# Changing an antibody Fv against a Clostridioides SF0329 family protein

The target, an SF0329 family protein from Clostridioides: MVNKNGFFNEFDFYEAVNICLNISIEDAIKSYNILVKSLVMLDKRLGKRRLKNIYEDIEKENNLVKKFYNIRVESENMILKKNA

The starting Fv, with heavy (HC) and light (LC) chains each numbered sequentially: VH: EVQLQESGPSLVKPSQTLSLTCSVTGDSITNYYWSWIRKFPGNKLEYMGYIDYDGSTYYHPSLKSRISITRDTSKNQYYLQLNSVTTEDTATYYCARPGGNYWGQGTSVTVSS VL: DIVLTQSPATLSVTPGDSVSLSCRASQSVRSLLHWYQQKSHESPRLLIKYAKILSSGIPSRFSGSGSGTDFTLSINSVETEDFGMYFCQQDYTKSLTFGGGTKLEIK

In silico complex, binder last:
Amino acid sequence: MVNKNGFFNEFDFYEAVNICLNISIEDAIKSYNILVKSLVMLDKRLGKRRLKNIYEDIEKENNLVKKFYNIRVESENMILKKNA
Amino acid sequence: EVQLQESGPSLVKPSQTLSLTCSVTGDSITNYYWSWIRKFPGNKLEYMGYIDYDGSTYYHPSLKSRISITRDTSKNQYYLQLNSVTTEDTATYYCARPGGNYWGQGTSVTVSS
Amino acid sequence: DIVLTQSPATLSVTPGDSVSLSCRASQSVRSLLHWYQQKSHESPRLLIKYAKILSSGIPSRFSGSGSGTDFTLSINSVETEDFGMYFCQQDYTKSLTFGGGTKLEIK
């Protein structure tokens, strides 16, 4: 699934998909490739428990990563804990 | 196709500021992270820092007091300033996009009296 | 900072030999370890990403293995075009670092 506002070219997108298919979700989450990190948010191997656990890390992330994370959270009907 | 090209002086005197420009074509610098990397004599590489798509910067701790990375999105360029240079800053300087496939040709900078 | 130690510093071989280059990290970088080639008068070129994924356009004689702290770049049947410098690089932390390099040269 491609975002979305046209911020990356199609070759970078296909490369990022290939990476996501060939590395662990934990390595994808830590990757500085923002397309990889964004796409892994949509990966079903990344479950609801893990999505809740990374919430605070995501708040510090690139806006594209945040957008994909929020799309995933909304699609799963999740309620996230807030810090305050 | 994404292309990066460094430009700037090849000779800088000690204590001066090194200023380099990276001109980017084929992609917007408001996408991804854009880096400066240098290669010392003796083939050692040092990651200097980056500027991300929203203008936030990260600098290697050893350089944090002297480095500044900025950009001009209207020119699709980003810049390196390294203050108070010494002969130890003599190196080939590269601009690069993370993910590894997009590097400039490099520009050789000598710091010498 | 994570220190990446590459060995050997220099590797002298004859075309056709198979070689292995080592990169050892001072702490685990999981699989976030990448390999670059830099030939004389050229910019670095990404060979292997995420320890084992061959970058687009790179010949299949190159391969990577390892995870955690110990990583290997292998070249099966070295060709004359392969001589040059090889660097490992980690991006597990924001303080990205490179290894010191291995020079692959003709015997």

All structures and binding effects were predicted from computer-generated interfaces rather than measured.

## Candidate 1

The changes were HC Asn101Gln and LC Ser31Pro/Thr93Gly. LC Ser31 had hydrogen-bonded to target Asp27, LC Thr93 had grazed target Tyr32, and HC Asn101 had made no consistent contact.

The variant's predicted grip on the target loosened, so the starting design remained the current lead. No reliable binding arrangement emerged. Proline lacks serine's hydroxyl, and both proline and glycine alter loop flexibility, but no single change could be blamed.

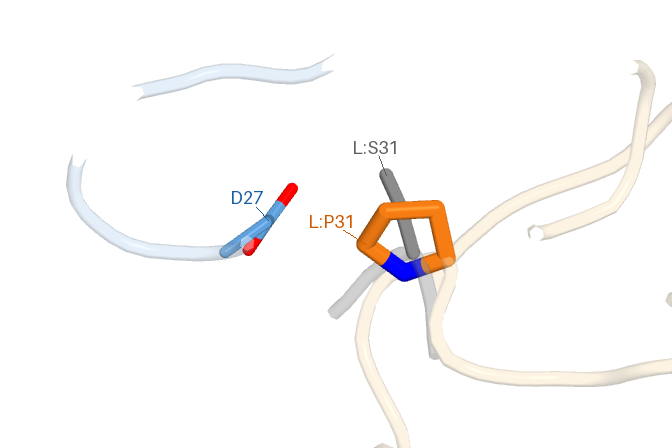
LC Ser31Pro beside target Asp27, with the old side chain gray, the new one orange and the target blue. Throughout, dashed lines are the polar contacts of just the one model drawn; the text counts only contacts that most of the models share.

## Candidate 2

This candidate carried HC Tyr32Phe/Tyr53Phe/Pro98Leu. HC Tyr32 had rested against target Phe8, Asp12 and Ile34, hydrogen-bonding to that aspartate. HC Tyr53 had touched target Asn62, while HC Pro98 had no regular partner.

When these changes were introduced, the complex was predicted to be tighter, and it became the current lead. HC Phe32 met target Asp12 and Leu35, HC Phe53 covered target Glu61 and Asn62, and HC Leu98 in CDR-H3 reached target Tyr32. LC Lys49 also settled against target Glu15. Added nonpolar packing may have outweighed the lost hydrogen bond.

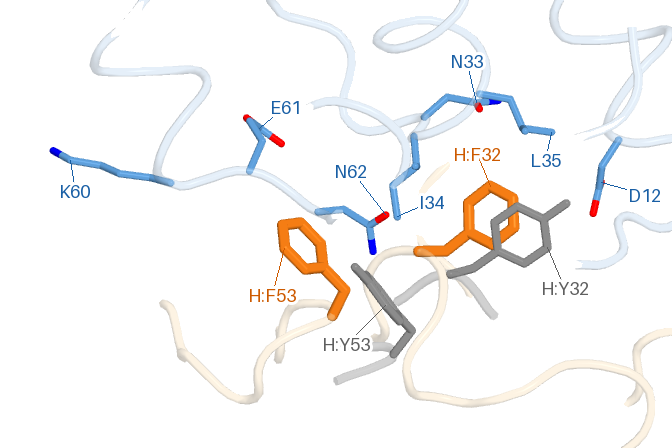
HC Tyr32Phe/Tyr53Phe with target Asp12, Ile34, Leu35, Glu61 and Asn62.

## Candidate 3

HC Leu98Phe was paired with LC Arg30Asn. The leucine had contacted target Tyr32, and the arginine had formed a salt bridge with target Asp27 and a hydrogen bond with target Ser24.

Against the current lead, the pair likely tied on predicted binding and was not kept. HC Phe98 still met target Tyr32, and LC Asn30 hydrogen-bonded to target Asp27, while LC Ser56 lost touch with target Phe11. A neutral hydrogen bond may have partly replaced the salt bridge.

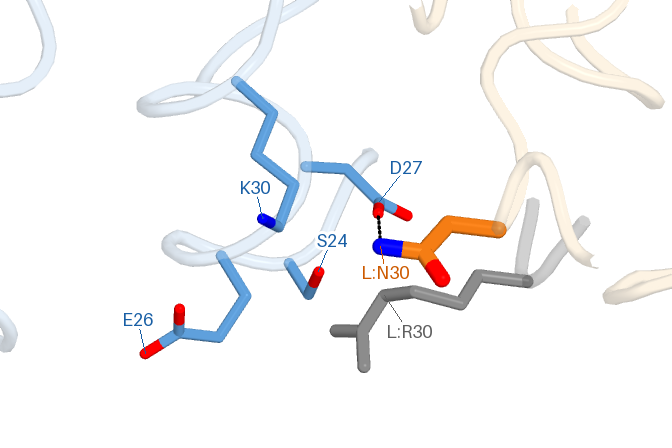
LC Arg30Asn with target Ser24, Glu26, Asp27 and Lys30.

## Candidate 4

HC Phe53Tyr restored the original residue in CDR-H2, where phenylalanine had lain against target Glu61 and Asn62.

The modelled grip neither tightened nor loosened, and phenylalanine stayed. Tyrosine retained only the contact with target Asn62. Either ring apparently sufficed, suggesting that the gain in candidate 2 came from one or both of its other changes.

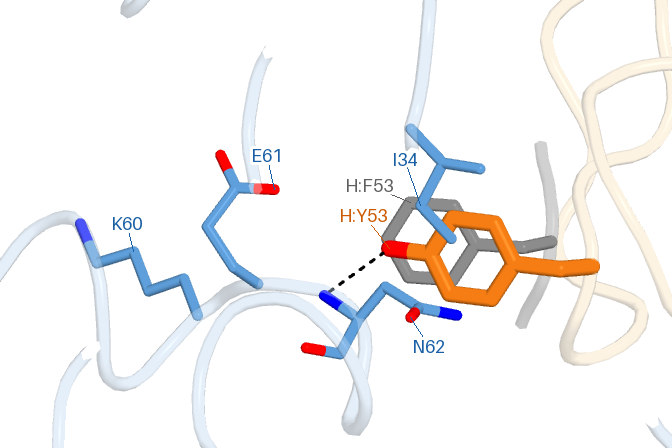
HC Phe53Tyr near target Ile34, Glu61 and Asn62.

## Candidate 5

HC Phe53Asp put a short acidic side chain in place of the same ring beside target Glu61 and Asn62.

With aspartate introduced, the computed complex was weaker, and the change was dropped. HC Asp53 touched and hydrogen-bonded to target Asn62, and LC Lys94 gained a backbone hydrogen bond to target Tyr32. These bonds probably could not repay the loss of aromatic surface and the placement of a negative charge near target Glu61.

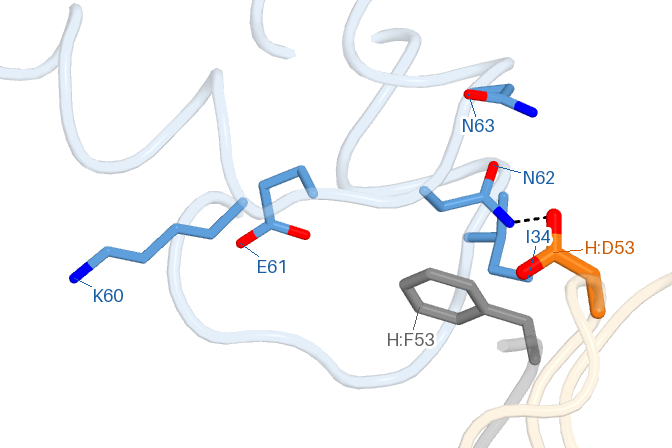
HC Phe53Asp near target Lys60, Glu61, Asn62 and Asn63.

## Candidate 6

LC Lys94Asn altered a CDR-L3 residue that had only brushed target Tyr32.

In predicted binding, it likely tied with the current lead, which was retained. Asparagine made the same faint contact, so the length and charge of this side chain seemed to matter little.

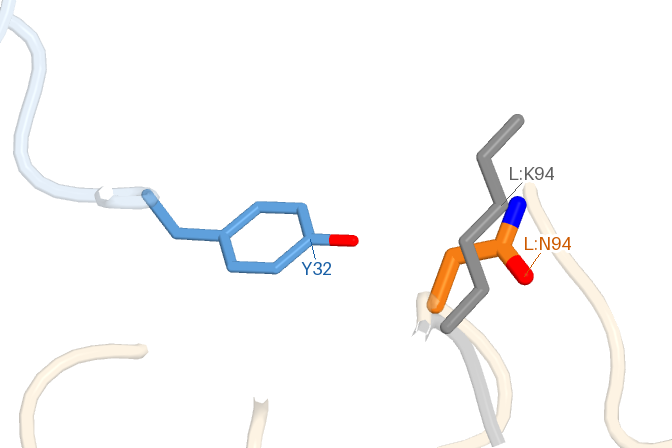
LC Lys94Asn beside target Tyr32.

## Candidate 7

LC Tyr50Ser changed a CDR-L2 residue that had nestled against target Ile19 and Ile23 and hydrogen-bonded to target Ser31.

The variant's predicted grip loosened, so tyrosine stayed. Serine scarcely reached the isoleucines and lost the hydrogen bond, although LC Lys94 gained a backbone bond to target Tyr32. Serine was probably too short either to cover the hydrophobic patch or to place its hydroxyl where tyrosine had.

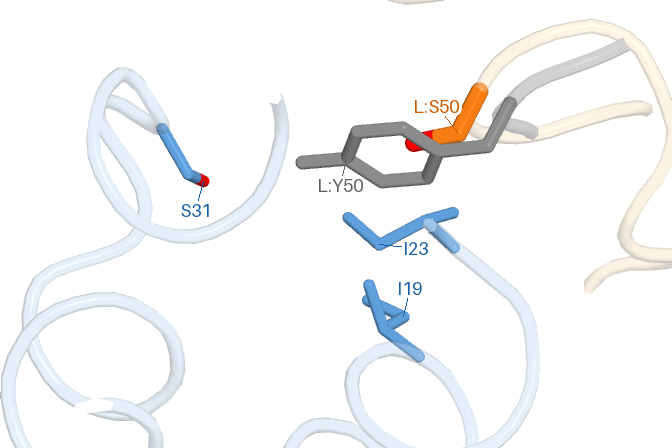
LC Tyr50Ser with target Ile19, Ile23 and Ser31.

## Candidate 8

HC Phe32Tyr came with LC Tyr50Trp/Ile53Val. HC Phe32 had touched target Asp12 and Leu35, LC Tyr50 had engaged target Ile19, Ile23 and Ser31, and LC Ile53 had leaned on target Asn22.

When all were introduced, the complex was predicted to be far weaker, and none was kept. The modelled arrangement was too uncertain to assign contacts. Enlarging one CDR-L2 residue while trimming another may have spoiled the loop's fit.

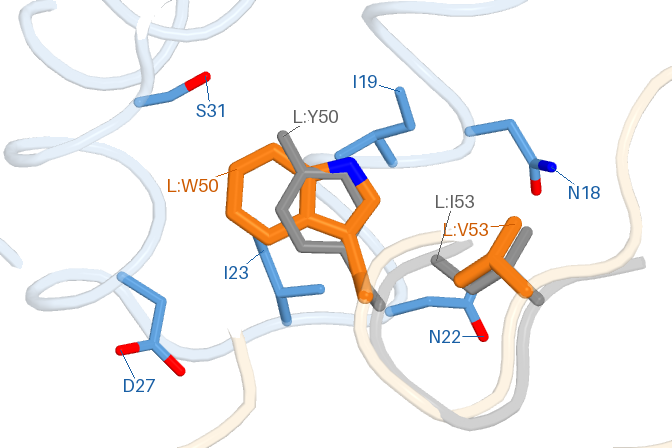
LC Tyr50Trp/Ile53Val with target Ile19, Asn22, Ile23 and Ser31.

## Candidate 9

HC Asn31Ile placed a hydrophobic side chain in CDR-H1, where asparagine had skimmed target Ile34.

Against the current lead, it likely drew level on computed binding and was not adopted. Isoleucine made contact with target Phe8, a chemically suitable partner, but perhaps buried too little surface to matter.

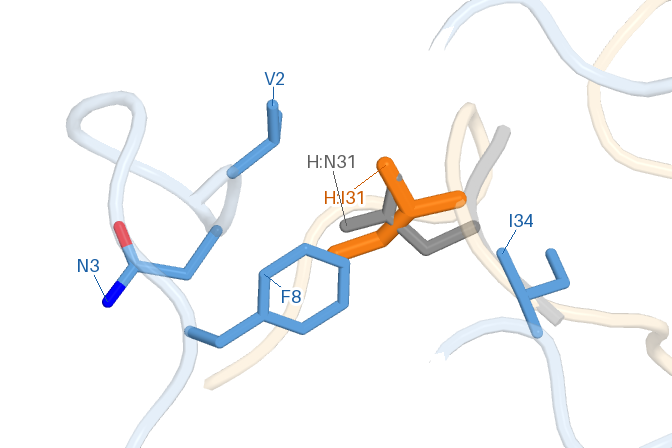
HC Asn31Ile near target Phe8 and Ile34.

## Candidate 10

HC Thr30Asn accompanied LC Tyr50Trp. The threonine had grazed target Asn62, while the tyrosine had covered target Ile19 and Ile23 and hydrogen-bonded to target Ser31.

The modelled grip slackened, and the current lead stood. HC Asn30 found no lasting partner. LC Trp50 spread over target Ile19, Ile23, Asp27 and Ser31 without the hydrogen bond, and LC Ser56 parted from target Phe11. A broader ring may have been a poor substitute for a well-placed hydroxyl, though tryptophan was not tested alone.

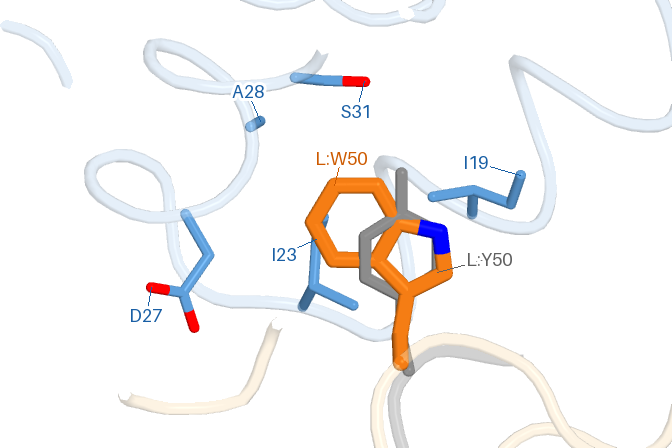
LC Tyr50Trp with target Ile19, Ile23, Asp27 and Ser31.

## Candidate 11

This candidate combined HC Phe32Tyr with LC Asp91Glu/Leu96Pro. HC Phe32 had contacted target Asp12 and Leu35. In CDR-L3, LC Asp91 had pressed against target Tyr32, which LC Leu96 had touched lightly.

With these changes introduced, predicted binding was about the same, and they were set aside. HC Tyr32 shifted to target Phe8, LC Glu91 only brushed target Tyr32, and LC Pro96 had no stable contact. The thinner contacts did not explain the tie.

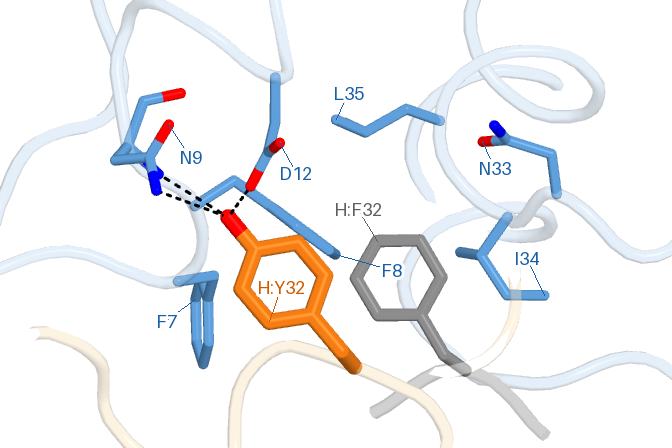
HC Phe32Tyr among target Phe8, Asp12, Ile34 and Leu35.

## Candidate 12

The changes were HC Phe32Tyr/Phe53Asp/Asn101Pro. HC Phe32 had met target Asp12 and Leu35, HC Phe53 had covered target Glu61 and Asn62, and HC Asn101 had by now acquired a hydrogen bond to target Glu15.

Against the current lead, this set likely lost on predicted binding and was discarded. HC Tyr32 hydrogen-bonded to target Asp12 and touched target Ile34 and Leu35. HC Asp53 and LC Lys94 formed the bonds seen in candidate 5, while HC Pro101 lost the link to target Glu15. The aspartate, already unfavorable alone, probably contributed.

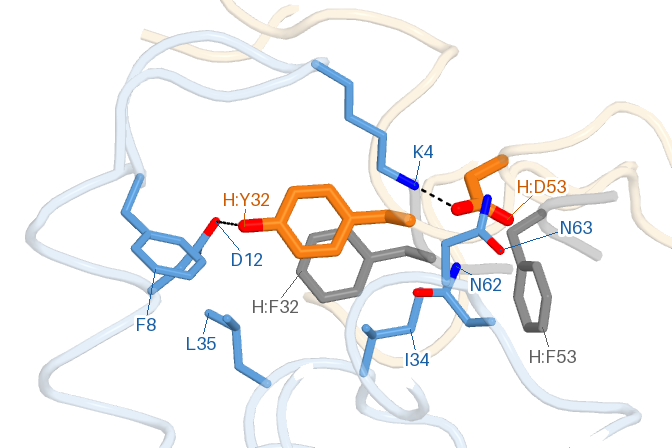
HC Phe32Tyr/Phe53Asp with target Asp12, Ile34, Leu35 and Asn62.

## Candidate 13

LC Leu32Phe introduced a ring into CDR-L1, where leucine had rested on target Asp27.

The variant's predicted grip tightened, making it the current lead. Phenylalanine lay against both target Asp27 and Lys30. As the only change, it earned the credit, probably because its flat face covered the carbon portions of these charged helix residues more fully than leucine did.

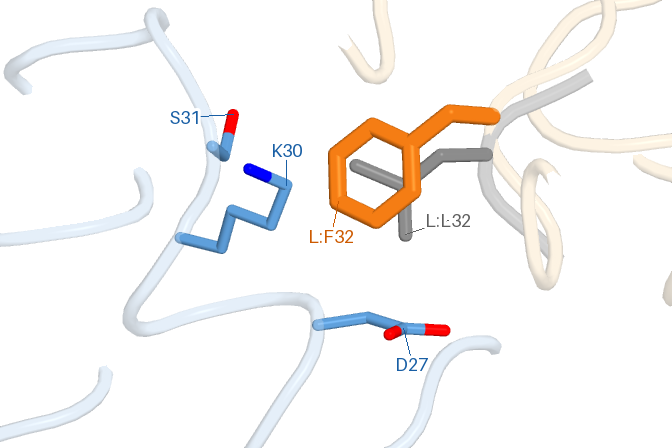
LC Leu32Phe with target Asp27, Lys30 and Ser31.

## Candidate 14

HC Tyr50Ile/Tyr102Lys was combined with LC Phe32Ser. The HC tyrosines had lightly touched target Tyr32 and Asp12, respectively, and LC Phe32 had covered target Asp27 and Lys30.

When these were introduced, the computed complex was far weaker, and the current lead was unchanged. HC Ile50 still grazed target Tyr32, but HC Lys102 and LC Ser32 held no consistent contact. LC Tyr92 lost its backbone hydrogen bond to target Lys30, while LC Arg30 gained a hydrogen bond to target Ser24. Removing the LC ring was a plausible cause, although the HC changes could have added to the loss.

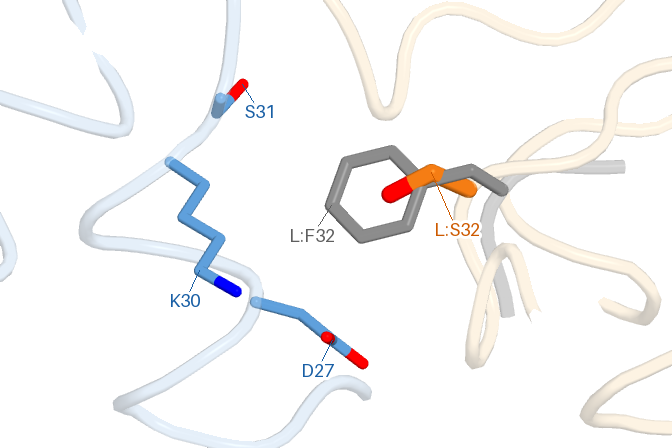
LC Phe32Ser with target Asp27, Lys30 and Ser31.

## Candidate 15

This candidate carried HC Asp52Ser/Leu98Ile. The aspartate in CDR-H2 had no regular target partner, and the leucine had sat against target Tyr32.

The pair likely won on predicted binding and replaced the current lead. HC Ser52 likewise had no partner, and HC Ile98 kept the contact with target Tyr32. That tyrosine also gained packing from HC Tyr50 and LC Leu96, plus a hydrogen bond from HC Tyr50. Different branching, removal of a charge, or both may have let these neighbors close around it.

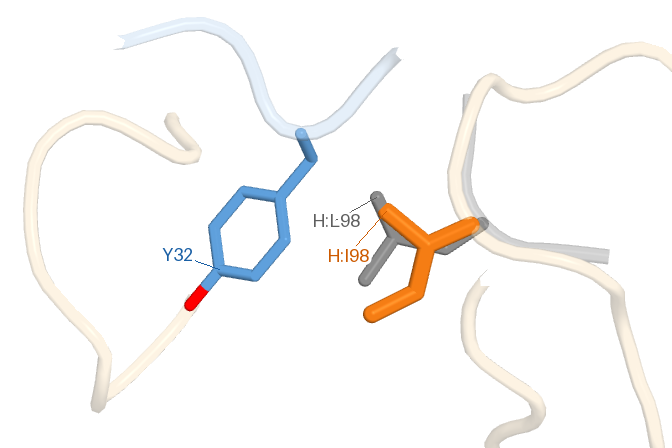
HC Leu98Ile beside target Tyr32.

## Candidate 16

LC Leu96Ile moved the branch point of a CDR-L3 side chain that had bordered target Tyr32.

The modelled grip was neither tighter nor looser, so leucine stayed. Isoleucine preserved the contact, suggesting that either aliphatic shape could line this side of the ring.

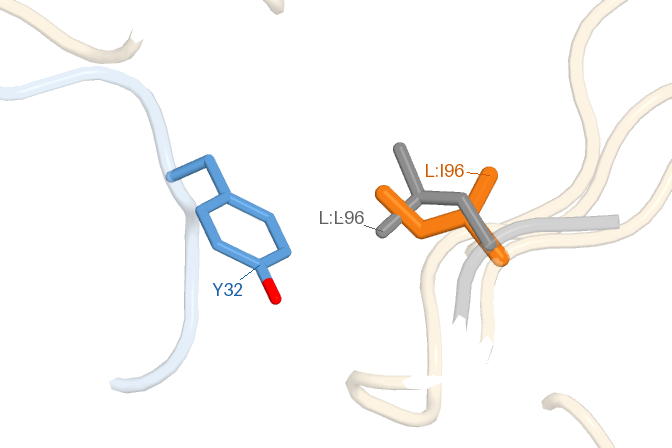
LC Leu96Ile beside target Tyr32.

## Candidate 17

HC Tyr50Trp came with LC Phe32Met/Tyr50Leu. HC Tyr50 had touched and hydrogen-bonded to target Tyr32, and LC Phe32 had covered target Asp27 and Lys30. LC Tyr50 had contacted target Ile19 and Ile23 and hydrogen-bonded to target Ser31.

With these changes introduced, the complex was predicted to be far weaker, and they were rejected. LC Met32 and Leu50 kept their packing partners, but HC Trp50 hardly reached target Tyr32, and the replaced tyrosines' hydrogen bonds vanished. LC Tyr92 separated from target Lys30 and HC Asn101 from target Phe11, while HC Thr30 gained a backbone bond to target Asn62. Lost hydroxyls and altered shapes probably both contributed.

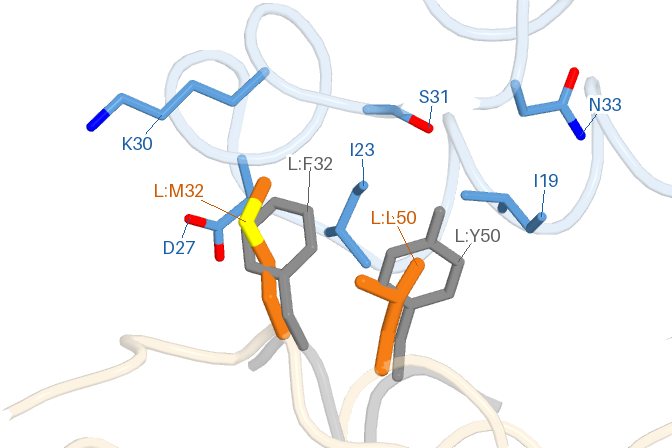
LC Phe32Met/Tyr50Leu with target Ile19, Ile23, Asp27, Lys30 and Ser31.

## The final design and what the target favored

Candidate 15 was the best overall, with predicted binding far better than the start. It carried HC Tyr32Phe/Asp52Ser/Tyr53Phe/Pro98Ile and LC Leu32Phe.

Its sequence: VH: EVQLQESGPSLVKPSQTLSLTCSVTGDSITNFYWSWIRKFPGNKLEYMGYISFDGSTYYHPSLKSRISITRDTSKNQYYLQLNSVTTEDTATYYCARIGGNYWGQGTSVTVSS VL: DIVLTQSPATLSVTPGDSVSLSCRASQSVRSFLHWYQQKSHESPRLLIKYAKILSSGIPSRFSGSGSGTDFTLSINSVETEDFGMYFCQQDYTKSLTFGGGTKLEIK

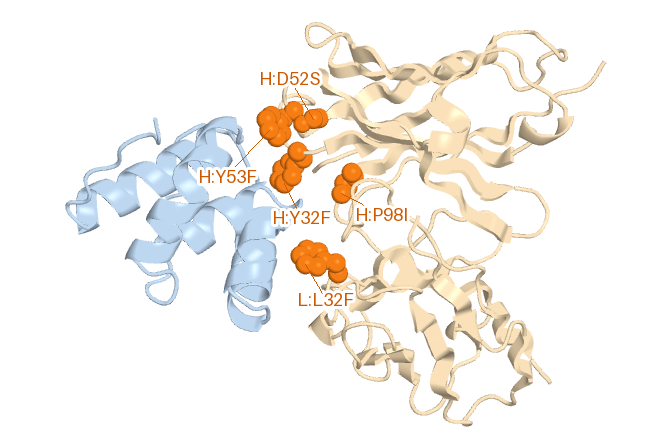
The final complex, with the target pale blue, the binder pale orange and side chains that differ from the start as orange spheres.

The predictions most clearly favored well-fitted aromatic rings. Single changes supported LC Tyr50 across target Ile19 and Ile23 with a hydrogen bond to target Ser31, LC Phe32 over target Asp27 and Lys30, and phenylalanine or tyrosine at HC 53 beside target Asn62.

The favored model also surrounded target Tyr32 with HC Tyr33, Tyr50 and Ile98 and with LC Asp91 and Leu96, where isoleucine served about as well as leucine. HC Phe32 met target Leu35, although neither it nor HC Ser52 or Ile98 was tested alone. Salt bridges joined HC Arg97 to target Asp12, LC Lys49 to target Glu15, and LC Arg30 to target Asp27, the last appearing replaceable.

The predictions disfavored serine at LC 50 and aspartate at HC 53, as well as combinations that replaced either chain's Tyr50, removed the LC 32 ring, or put proline at LC 31 or HC 101. Overall, they favored keeping snug rings and their existing hydrogen bonds over trading them for greater bulk or new polar contacts.